# A helical minibinder against glucose 1-dehydrogenase

An arginine stands out at this site on glucose 1-dehydrogenase from Pseudomonadota: it places a positive charge between a proline-containing loop and a group of phenylalanines. The binder facing it is a three-helix protein of 63 residues. All structures and binding outcomes here come from computation, not measurement.

Target sequence: MSSEPLPRTPSFRLEGKRALITGAGRGIGLAAAVALADAGAHVTLAARTRTEIEAAAAAISAEGGHVAALQLDVMDSNAVERAIEAADAFDIFVNNAGTNRPKPFLDVTHDDFHAVMGLNVRAAFFAAQAVARKMVQAGRGGSIINISSQMGHVGAPNRTIYCASKWALEGLSKAMAAELGAHRIRVNTLGPTFIETPLARQFLANESFRAHVLSMIKLGRVGQVEDLMGAIVFLASDASALMTGSALLVDGGWTAT

Starting binder: SDEESEKAIKEFKEFLQELKENEDVDESEAQEYAAMRIEYLEAEGLPKEVIRKLWKIKYDFFK

The two are predicted to dock like this:
């Protein structure tokens, strides 16, 4: 009896861990930063809009969190590389910057293609590469969380480029996991469904329109950023230490059928 | 009818302007909400020619 201790759930705590979050000025990125800070991580909020990330950093700091703001345009891969090389290695990376330009397939322009693929795939790729290099150099392992979408697992009309970009990110994540496992760096995706912001509520107030939007969500409601925050901490922490190359869908059942 | 079509187009243009004037909605969110509105109107039975016009209006608006 006394020779073998009972198994215990590994910690969800992140004290001593350094996290970088892109697209951190609002929405999912901000929620991810708050979740990681609440779990004890030192978080760096990266985004283009200085005022948003400074306000977010001040709010996190006011609650006793460890936070820094970093104005950064992820589309400028050289600036990203320089910023990451100048910083101490991160243990956690939430790769969240993204965009969409919905329109019928036959009307998609070259500019639309470049804008969506450039941010969702190219910028994400090189940001992850720069972060992973520093993780390898530090020799402490890491966790990279690529923010995907339910649209990385299915198709939808008027979202051809967006689906292509998120499917590409799913494939990229698996390839990274295969290569980076030797360095104890895990790479997983988080796939949200439609996330309602407080301001989006006024646009979804029409009952018939809201019902149309909800027809694909088996749990009968749109997501809130809080629905994703536990998954972020889980994927960042030792609680998911054997997960790599995986897709964690938090989509209310959208992709189940 | 022609009257329903013109009303839908007018209301859609007003909706786009509301999205633009809202400082807390970024362009990507605005484009998604606009697309969802068009898809809703299509499901409600608006003629395909009207729907095509709405997509062009959205494209020109966010260009």
């Amino acid at each position: 009896m006394s020779s073998e201790p009972l198994p215990r759930t590994p910690s969800f705590r992140l004290e001593g861990k350094r996290a970088l979050i892109t697209g951190a000025g609002r929405g999912i990125g901000l929620a991810a930063a708050v979740a990681l800070a609440d779990a004890g991580a030192h978080v760096t909020l990266a985004a283009r809009t200085r005022t948003e990330i400074e306000a977010a950093a001040a709010a996190i700091s006011a609650e006793g969190g460890h936070v820094a703001a970093l104005q950064l345009d992820v589309m400028d891969s050289n600036a990203v590389e320089r910023a990451i090389e100048a910083a101490d290695a991160f243990d956690i990376f939430v790769n969240n910057a993204g965009t969409n330009r919905p329109k019928p397939f036959l009307d998609v322009t070259h500019d639309d293609f470049h804008a969506v693929m450039g941010l969702n795939v190219r910028a994400a790729f090189f940001a992850a590469q720069a972060v992973a290099r520093k993780m390898v150099q530090a020799g402490r392992g890491g966790s990279i969380i690529n923010i995907s979408s339910q649209m990385g697992h299915v198709g939808a009309p008027n979202r051809t480029i967006y689906c292509a970009s998120k499917w590409a990110l799913e494939g990229l994540s698996k390839a990274m996991a295969a290569e980076l496992g030797a360095h104890r760096i895990r790479v997983n995706t988080l796939g949200p469904t439609f996330i309602e912001t407080p301001l989006a509520r006024q646009f979804l107030a029409n009952e018939s329109f809201r019902a149309h939007v909800l027809s694909m969500i088996k749990l009968g409601r749109v997501g809130q950023v809080e629905d994703l925050m536990g998954a972020i901490v889980f994927l960042a922490s030792d609680a998911s230490a054997l997960m790599t190359g995986s897709a964690l869908l938090v989509d209310g059942g959208w992709t189940a059928t | 009818s022609d009257e329903e079509s013109e009303k839908a187009i007018k209301e859609f243009k007003e909706f786009l302007q509301e999205l633009k004037e809202n400082e807390d909605v970024d362009e990507s969110e605005a484009q998604e909400y606009a697309a969802m509105r068009i898809e809703y109107l299509e499901a409600e039975g608006l003629p395909k020619e009207v729907i095509r016009k709405l997509w062009k209006i959205k494209y020109d608006f966010f260009k």

The arginine is R159. It belongs to the target, as do R26 and every residue numbered above 63; the others are the binder's. Each design is made from, and compared with, the best one so far, called the parent.

## The middle of helix 2 and its neighbor, helix 3

The first design combines A35->M, E39->Q and Y40->E on helix 2 with K58->Y on helix 3. In the parent, A35 rests on P102, while E39 hydrogen-bonds to N158 and forms a salt bridge with R159. Y40 bonds to S208 and lies against F209 and H212, and K58 bonds to the P102 backbone.

The combination is predicted to weaken binding. M35 reaches N158 and R159, and Y58 keeps the backbone bond, but Q39 only grazes the target, and E40 loses H212 while gaining a bond to the F209 backbone. The lost salt bridge at 39 is a plausible cost, though the mutations cannot be separated.

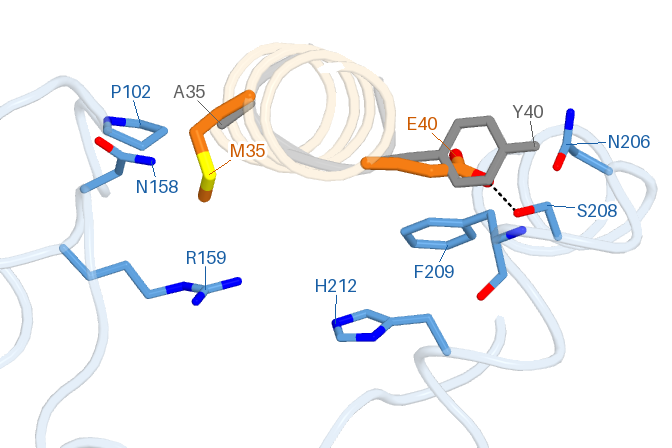
Y40->E and A35->M near target P102, R159, S208 and F209, with old side chains gray, new ones orange and target residues blue. Throughout, dashed lines are the polar contacts of just the one model drawn; the text goes by what most predictions agree on, which may be fewer bonds.

Next come E32->S, A35->G, R37->K and E39->M, all on helix 2. E32 bonds to N100 and shares R159 with E39, A35 touches P102, and R37 brushes F209. This set is computed to be strongly unfavorable, and no reliable bound arrangement emerges. Removing the acids around R159 may be responsible, and glycine could also loosen the helix.

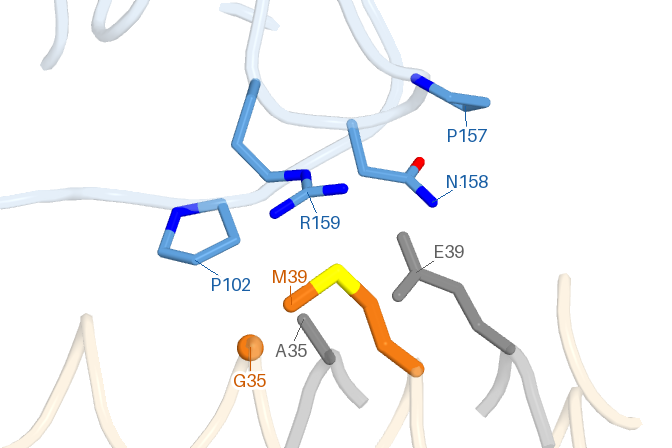
E39->M and A35->G beside target P102, P157, N158 and R159.

On helix 3, W55->F replaces a tryptophan that lies against K103, P104 and N158. The mutation is predicted to be damaging. Phenylalanine touches the same residues, so the contacts alone offer no explanation; perhaps the larger indole covers them better.

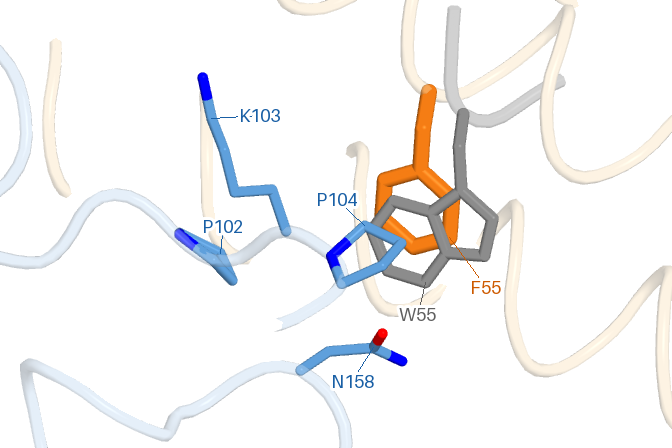
W55->F with target K103, P104 and N158.

E39->F puts an aromatic ring in place of the helix 2 acid that engages N158 and R159. Binding is predicted to weaken greatly, and the binder can no longer be placed with confidence. A bulky nonpolar group probably suits these polar partners poorly. The starting design remains the parent.

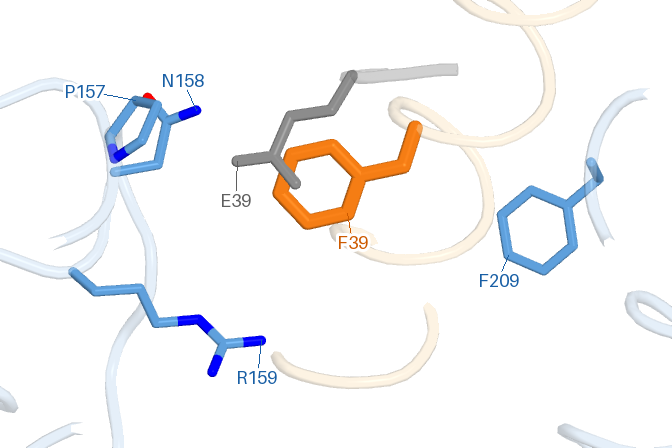
E39->F near target N158, R159 and F209.

## The phenylalanine patch and the binder's loop

Y33->I changes a helix 2 residue that sits against F194, A200 and F203. This is computed to be favorable, and I33 is carried forward. Isoleucine keeps A200 and F203 and trades F194 for L199. Nearby, E18 meets F203, N22 meets L199, and E29 exchanges its salt bridge with target R26 for a hydrogen bond to T197. A compact hydrophobic side chain may let the binder settle better against this target helix.

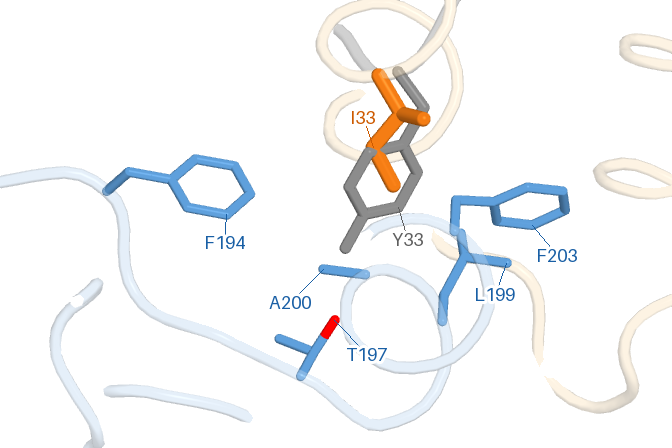
Y33->I among target F194, L199, A200 and F203.

One turn along, M36->Y alters the methionine lodged against F194, F209 and V213. The prediction is weaker binding. Tyrosine retains the phenylalanines but misses V213, and Y40 loses its bond to S208. In these surroundings, the rigid ring seems to fit less well than a flexible chain.

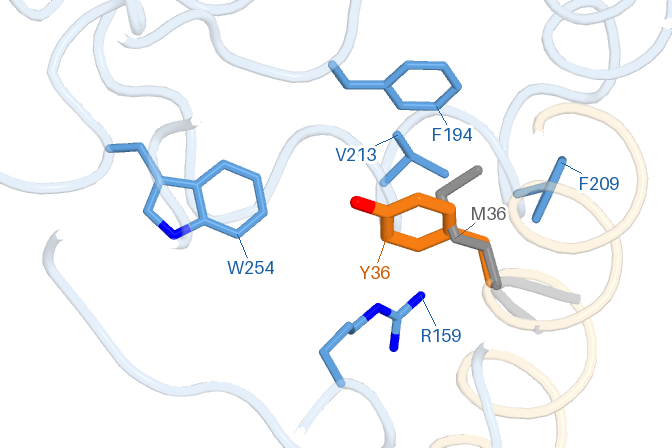
M36->Y with target F194, F209 and V213.

In the loop before helix 2, D26->T replaces a binder aspartate that only skims target R26. It is computed to be unfavorable. Threonine makes closer contact with that arginine, but E29 leaves T197 and N22 loses a bond to Q202. The local gain may come at the price of displacing nearby residues.

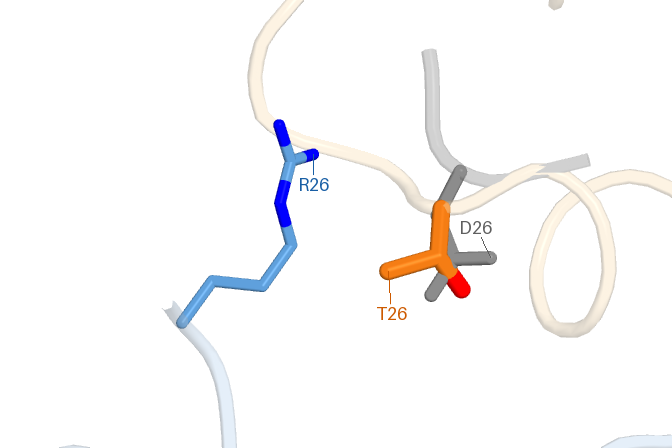
Binder mutation D26->T beside target R26.

## Around R159 and the proline loop

Another design joins E32->A and M36->E on helix 2 with R52->K and K58->G on helix 3. E32 engages N100 and R159, M36 occupies the hydrophobic patch, K58 bonds to the P102 backbone, and R52 has no lasting target contact. Together they are predicted to be severely damaging. A32 barely reaches P102, and neither K52 nor G58 holds on to the target. E36 pairs with R159 and Y59 gains P104 and D107, apparently too little to offset the losses.

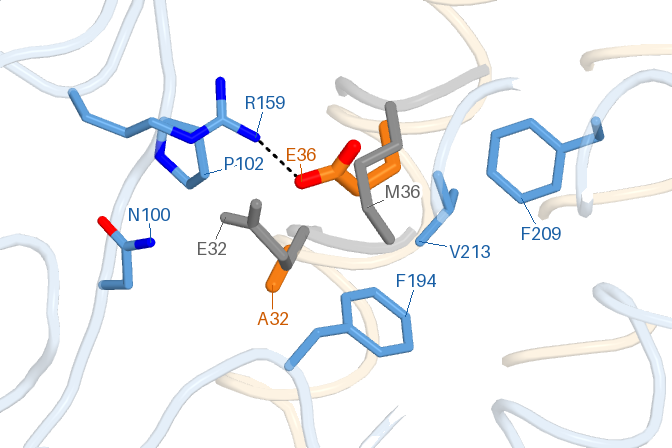
M36->E and E32->A near target N100, R159, F194 and F209.

E39->S shortens the side chain that reaches N158 and R159. The result is computed to be very unfavorable. Serine makes only glancing contact with N158 and H212. Although polar, it presumably lacks the length and charge to do glutamate's job.

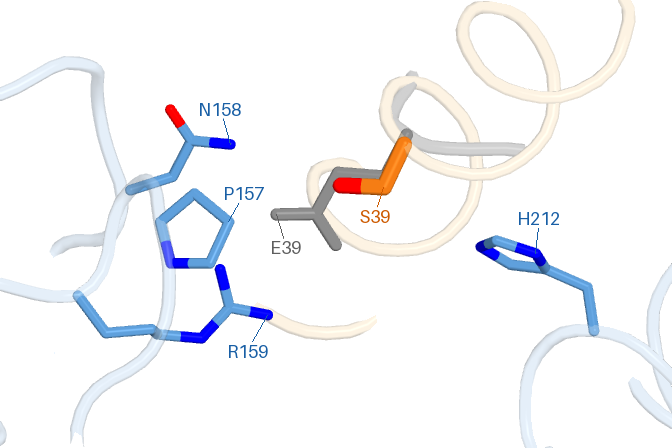
E39->S with target N158, R159 and H212.

W55->Y exchanges the indole over K103, P104 and N158 for a phenol. This is predicted to weaken binding substantially. Tyrosine still touches K103 and P104 and now hydrogen-bonds to N158. The contacts do not explain so large a penalty, but the bond may be a poor substitute for broad packing.

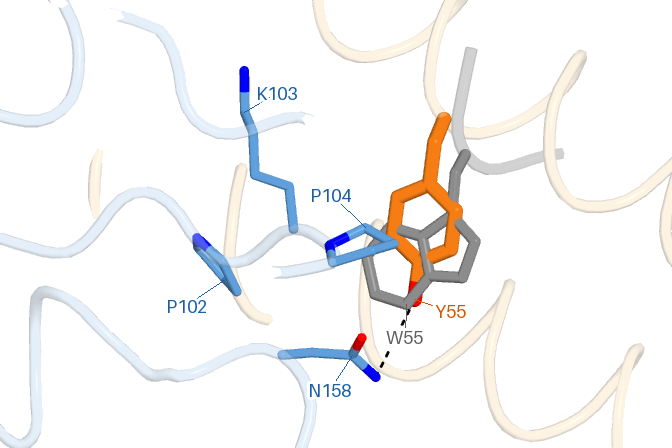
W55->Y against target K103, P104 and N158.

With E39->Q, the partner of N158 and R159 keeps its shape and loses its charge. The mutation is predicted to be damaging. Glutamine hydrogen-bonds to R159, but the salt bridge and the bond to N158 are gone. Its penalty is smaller than serine's, suggesting that reach helps and that charge adds something further.

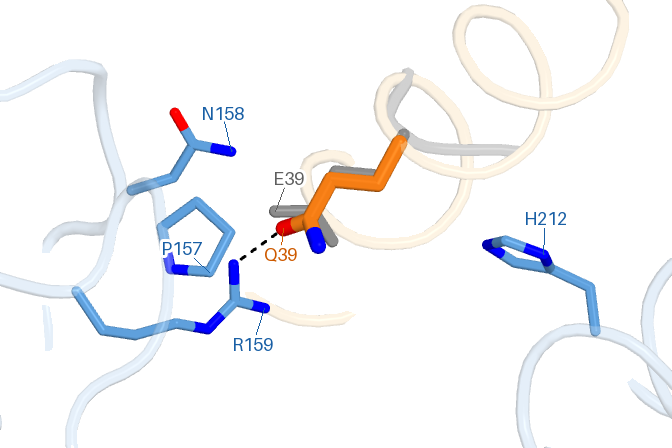
E39->Q beside target P157, N158 and R159.

M36->E, now alone, puts an acid where methionine meets F194, F209 and V213. It is computed to be unfavorable. E36 forms a salt bridge with R159 and keeps F209, but gives up F194 and V213. Since E32 and E39 already serve the arginine, another acid probably cannot repay the lost packing and the cost of shedding water.

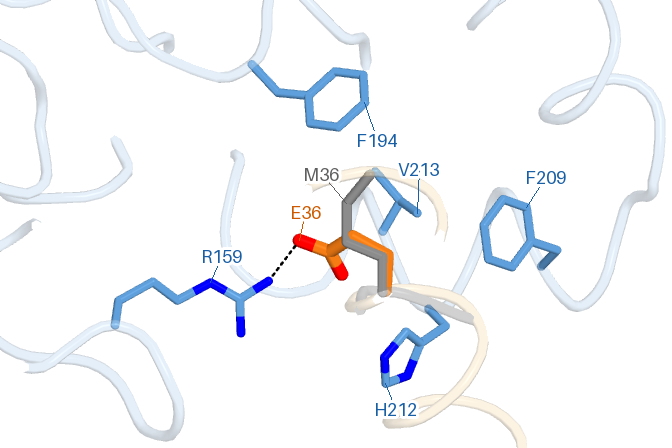
M36->E among target R159, F194, F209 and V213.

The next design carries E32->W, A35->I, R37->M and E44->Y along helix 2. In the parent, E32 engages N100 and R159, A35 rests on P102, R37 leans on F209, and E44 lightly touches S208. Binding is predicted to weaken sharply, with no dependable placement of the binder. Lost charge pairing and crowding near the proline loop are both possible causes, but no mutation can be singled out.

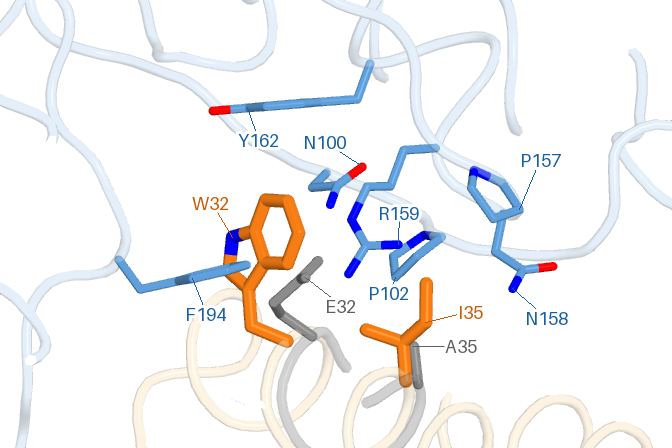
E32->W and A35->I near target N100, P102 and R159.

W55->M substitutes a flexible chain for the ring spanning K103, P104 and N158. It is predicted to be highly damaging. Methionine retains only P104, which suggests that hydrophobicity without breadth is not enough here.

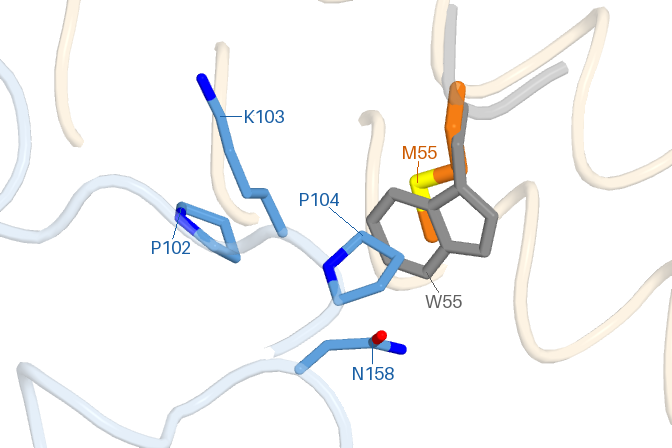
W55->M with target K103, P104 and N158.

Near the start of helix 2, S28->H replaces a serine that sits against T99 and bonds to the N100 backbone. The change is computed to be strongly unfavorable. Histidine keeps T99 but loses the bond, while E18 and N22 part from F203 and L199. The ring may be too large for this close approach to the target backbone.

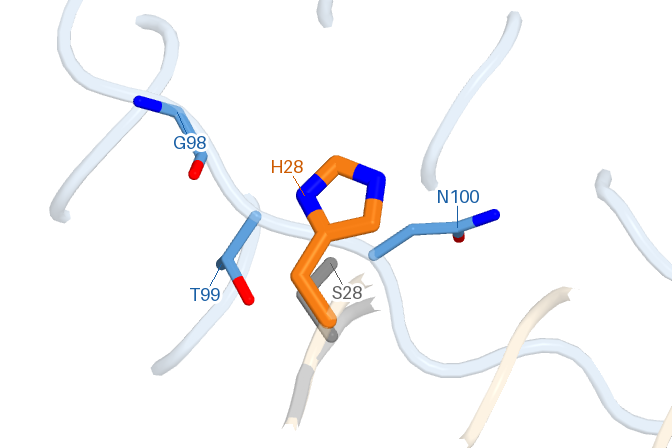
S28->H beside target G98, T99 and N100.

W55->S leaves a small hydroxyl side chain where tryptophan covers K103, P104 and N158. Much weaker binding is predicted. Serine scarcely reaches P104, and E18 and N22 lose their contacts, although Q31 gains R101 and I33 gains F194. As with the other replacements at 55, losing the indole's surface is the likely cost. The parent still differs from the start only by I33.

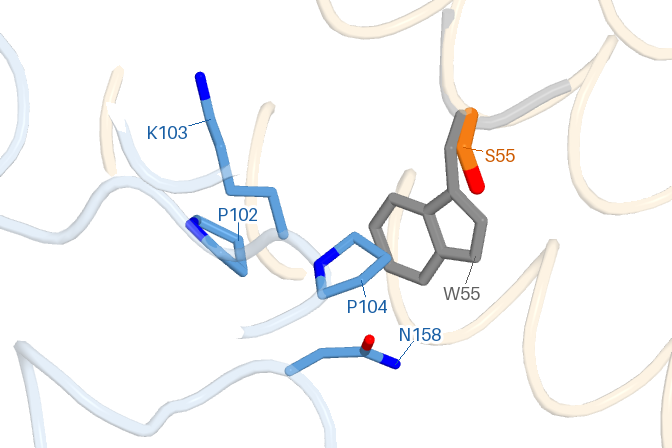
W55->S near target K103, P104 and N158.

## The surface around F203 and F209

R37->L changes the helix 2 arginine that leans on F209. It is predicted to be advantageous, and L37 joins I33 in the parent. Leucine touches F203 as well as F209, and Q31 regains R101, though E18, L19 and N22 lose contacts with F203 or L199. A nonpolar branch probably suits these aromatic rings better than a long charged chain.

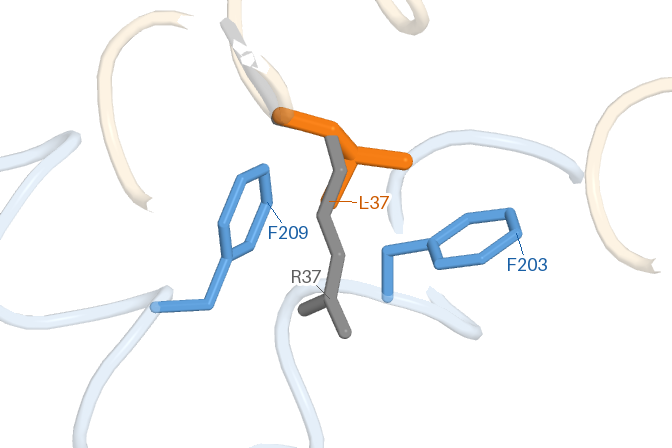
R37->L with target F203 and F209.

F15->Y, M36->Y, Y40->M and Y59->N span all three helices. F15 touches F203, and M36 meets F194, F209 and V213. Y40 bonds to S208 and lies against F209 and H212, while Y59 only brushes K103 and T109.

The combination is predicted to strengthen binding, and all four mutations are kept. Y15 stays on F203, Y36 adds H212 to methionine's contacts, M40 rests on S208 and F209, and N59 settles against K103. E39 also gains H212, and E44 now bonds to S208. Since M36->Y alone is computed to be unfavorable in an earlier parent, context seems to matter. Replacing Y40, one turn away, may make room for the ring at 36, but L37 and the other mutations could also contribute.

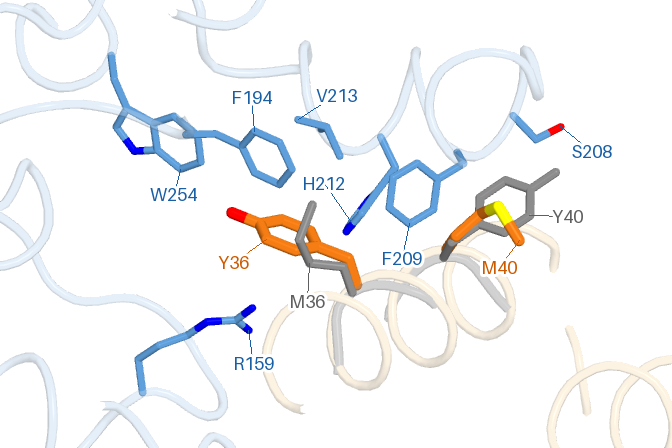
M36->Y and Y40->M among target F194, S208, F209, H212 and V213.

## The whole interface

This last design is the best overall, computed to be far more favorable than the start. It carries F15->Y, Y33->I, M36->Y, R37->L, Y40->M and Y59->N.

Final binder: SDEESEKAIKEFKEYLQELKENEDVDESEAQEIAAYLIEMLEAEGLPKEVIRKLWKIKNDFFK

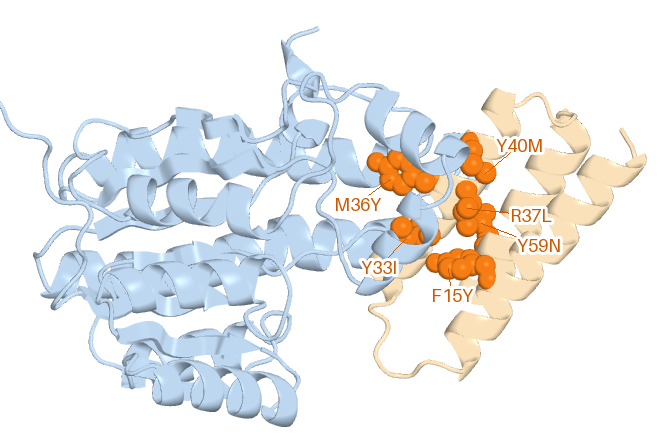
The final complex, with the target pale blue, the binder pale orange and side chains that differ from the start as orange spheres.

The predictions favor a binder whose second helix offers both charge and hydrophobic packing. Glutamates at 32 and 39 pair with R159 while bonding to N100 and N158. The evidence is firmest at 39, since 32 changes only alongside other positions. Serine at 28 suits the close approach to the N100 backbone, and on helix 3, tryptophan at 55 is preferred to every replacement tried.

Against L199, F203 and F209, the predictions favor branched hydrophobic residues, isoleucine at 33 and leucine at 37. Position 36 does best when it spans F194, F209 and V213, either as methionine or as tyrosine in the combination that includes M40. The changes to avoid are neutralizing 39, shrinking 55, putting a bulky ring at 28, and trading hydrophobic packing at 36 for another salt bridge.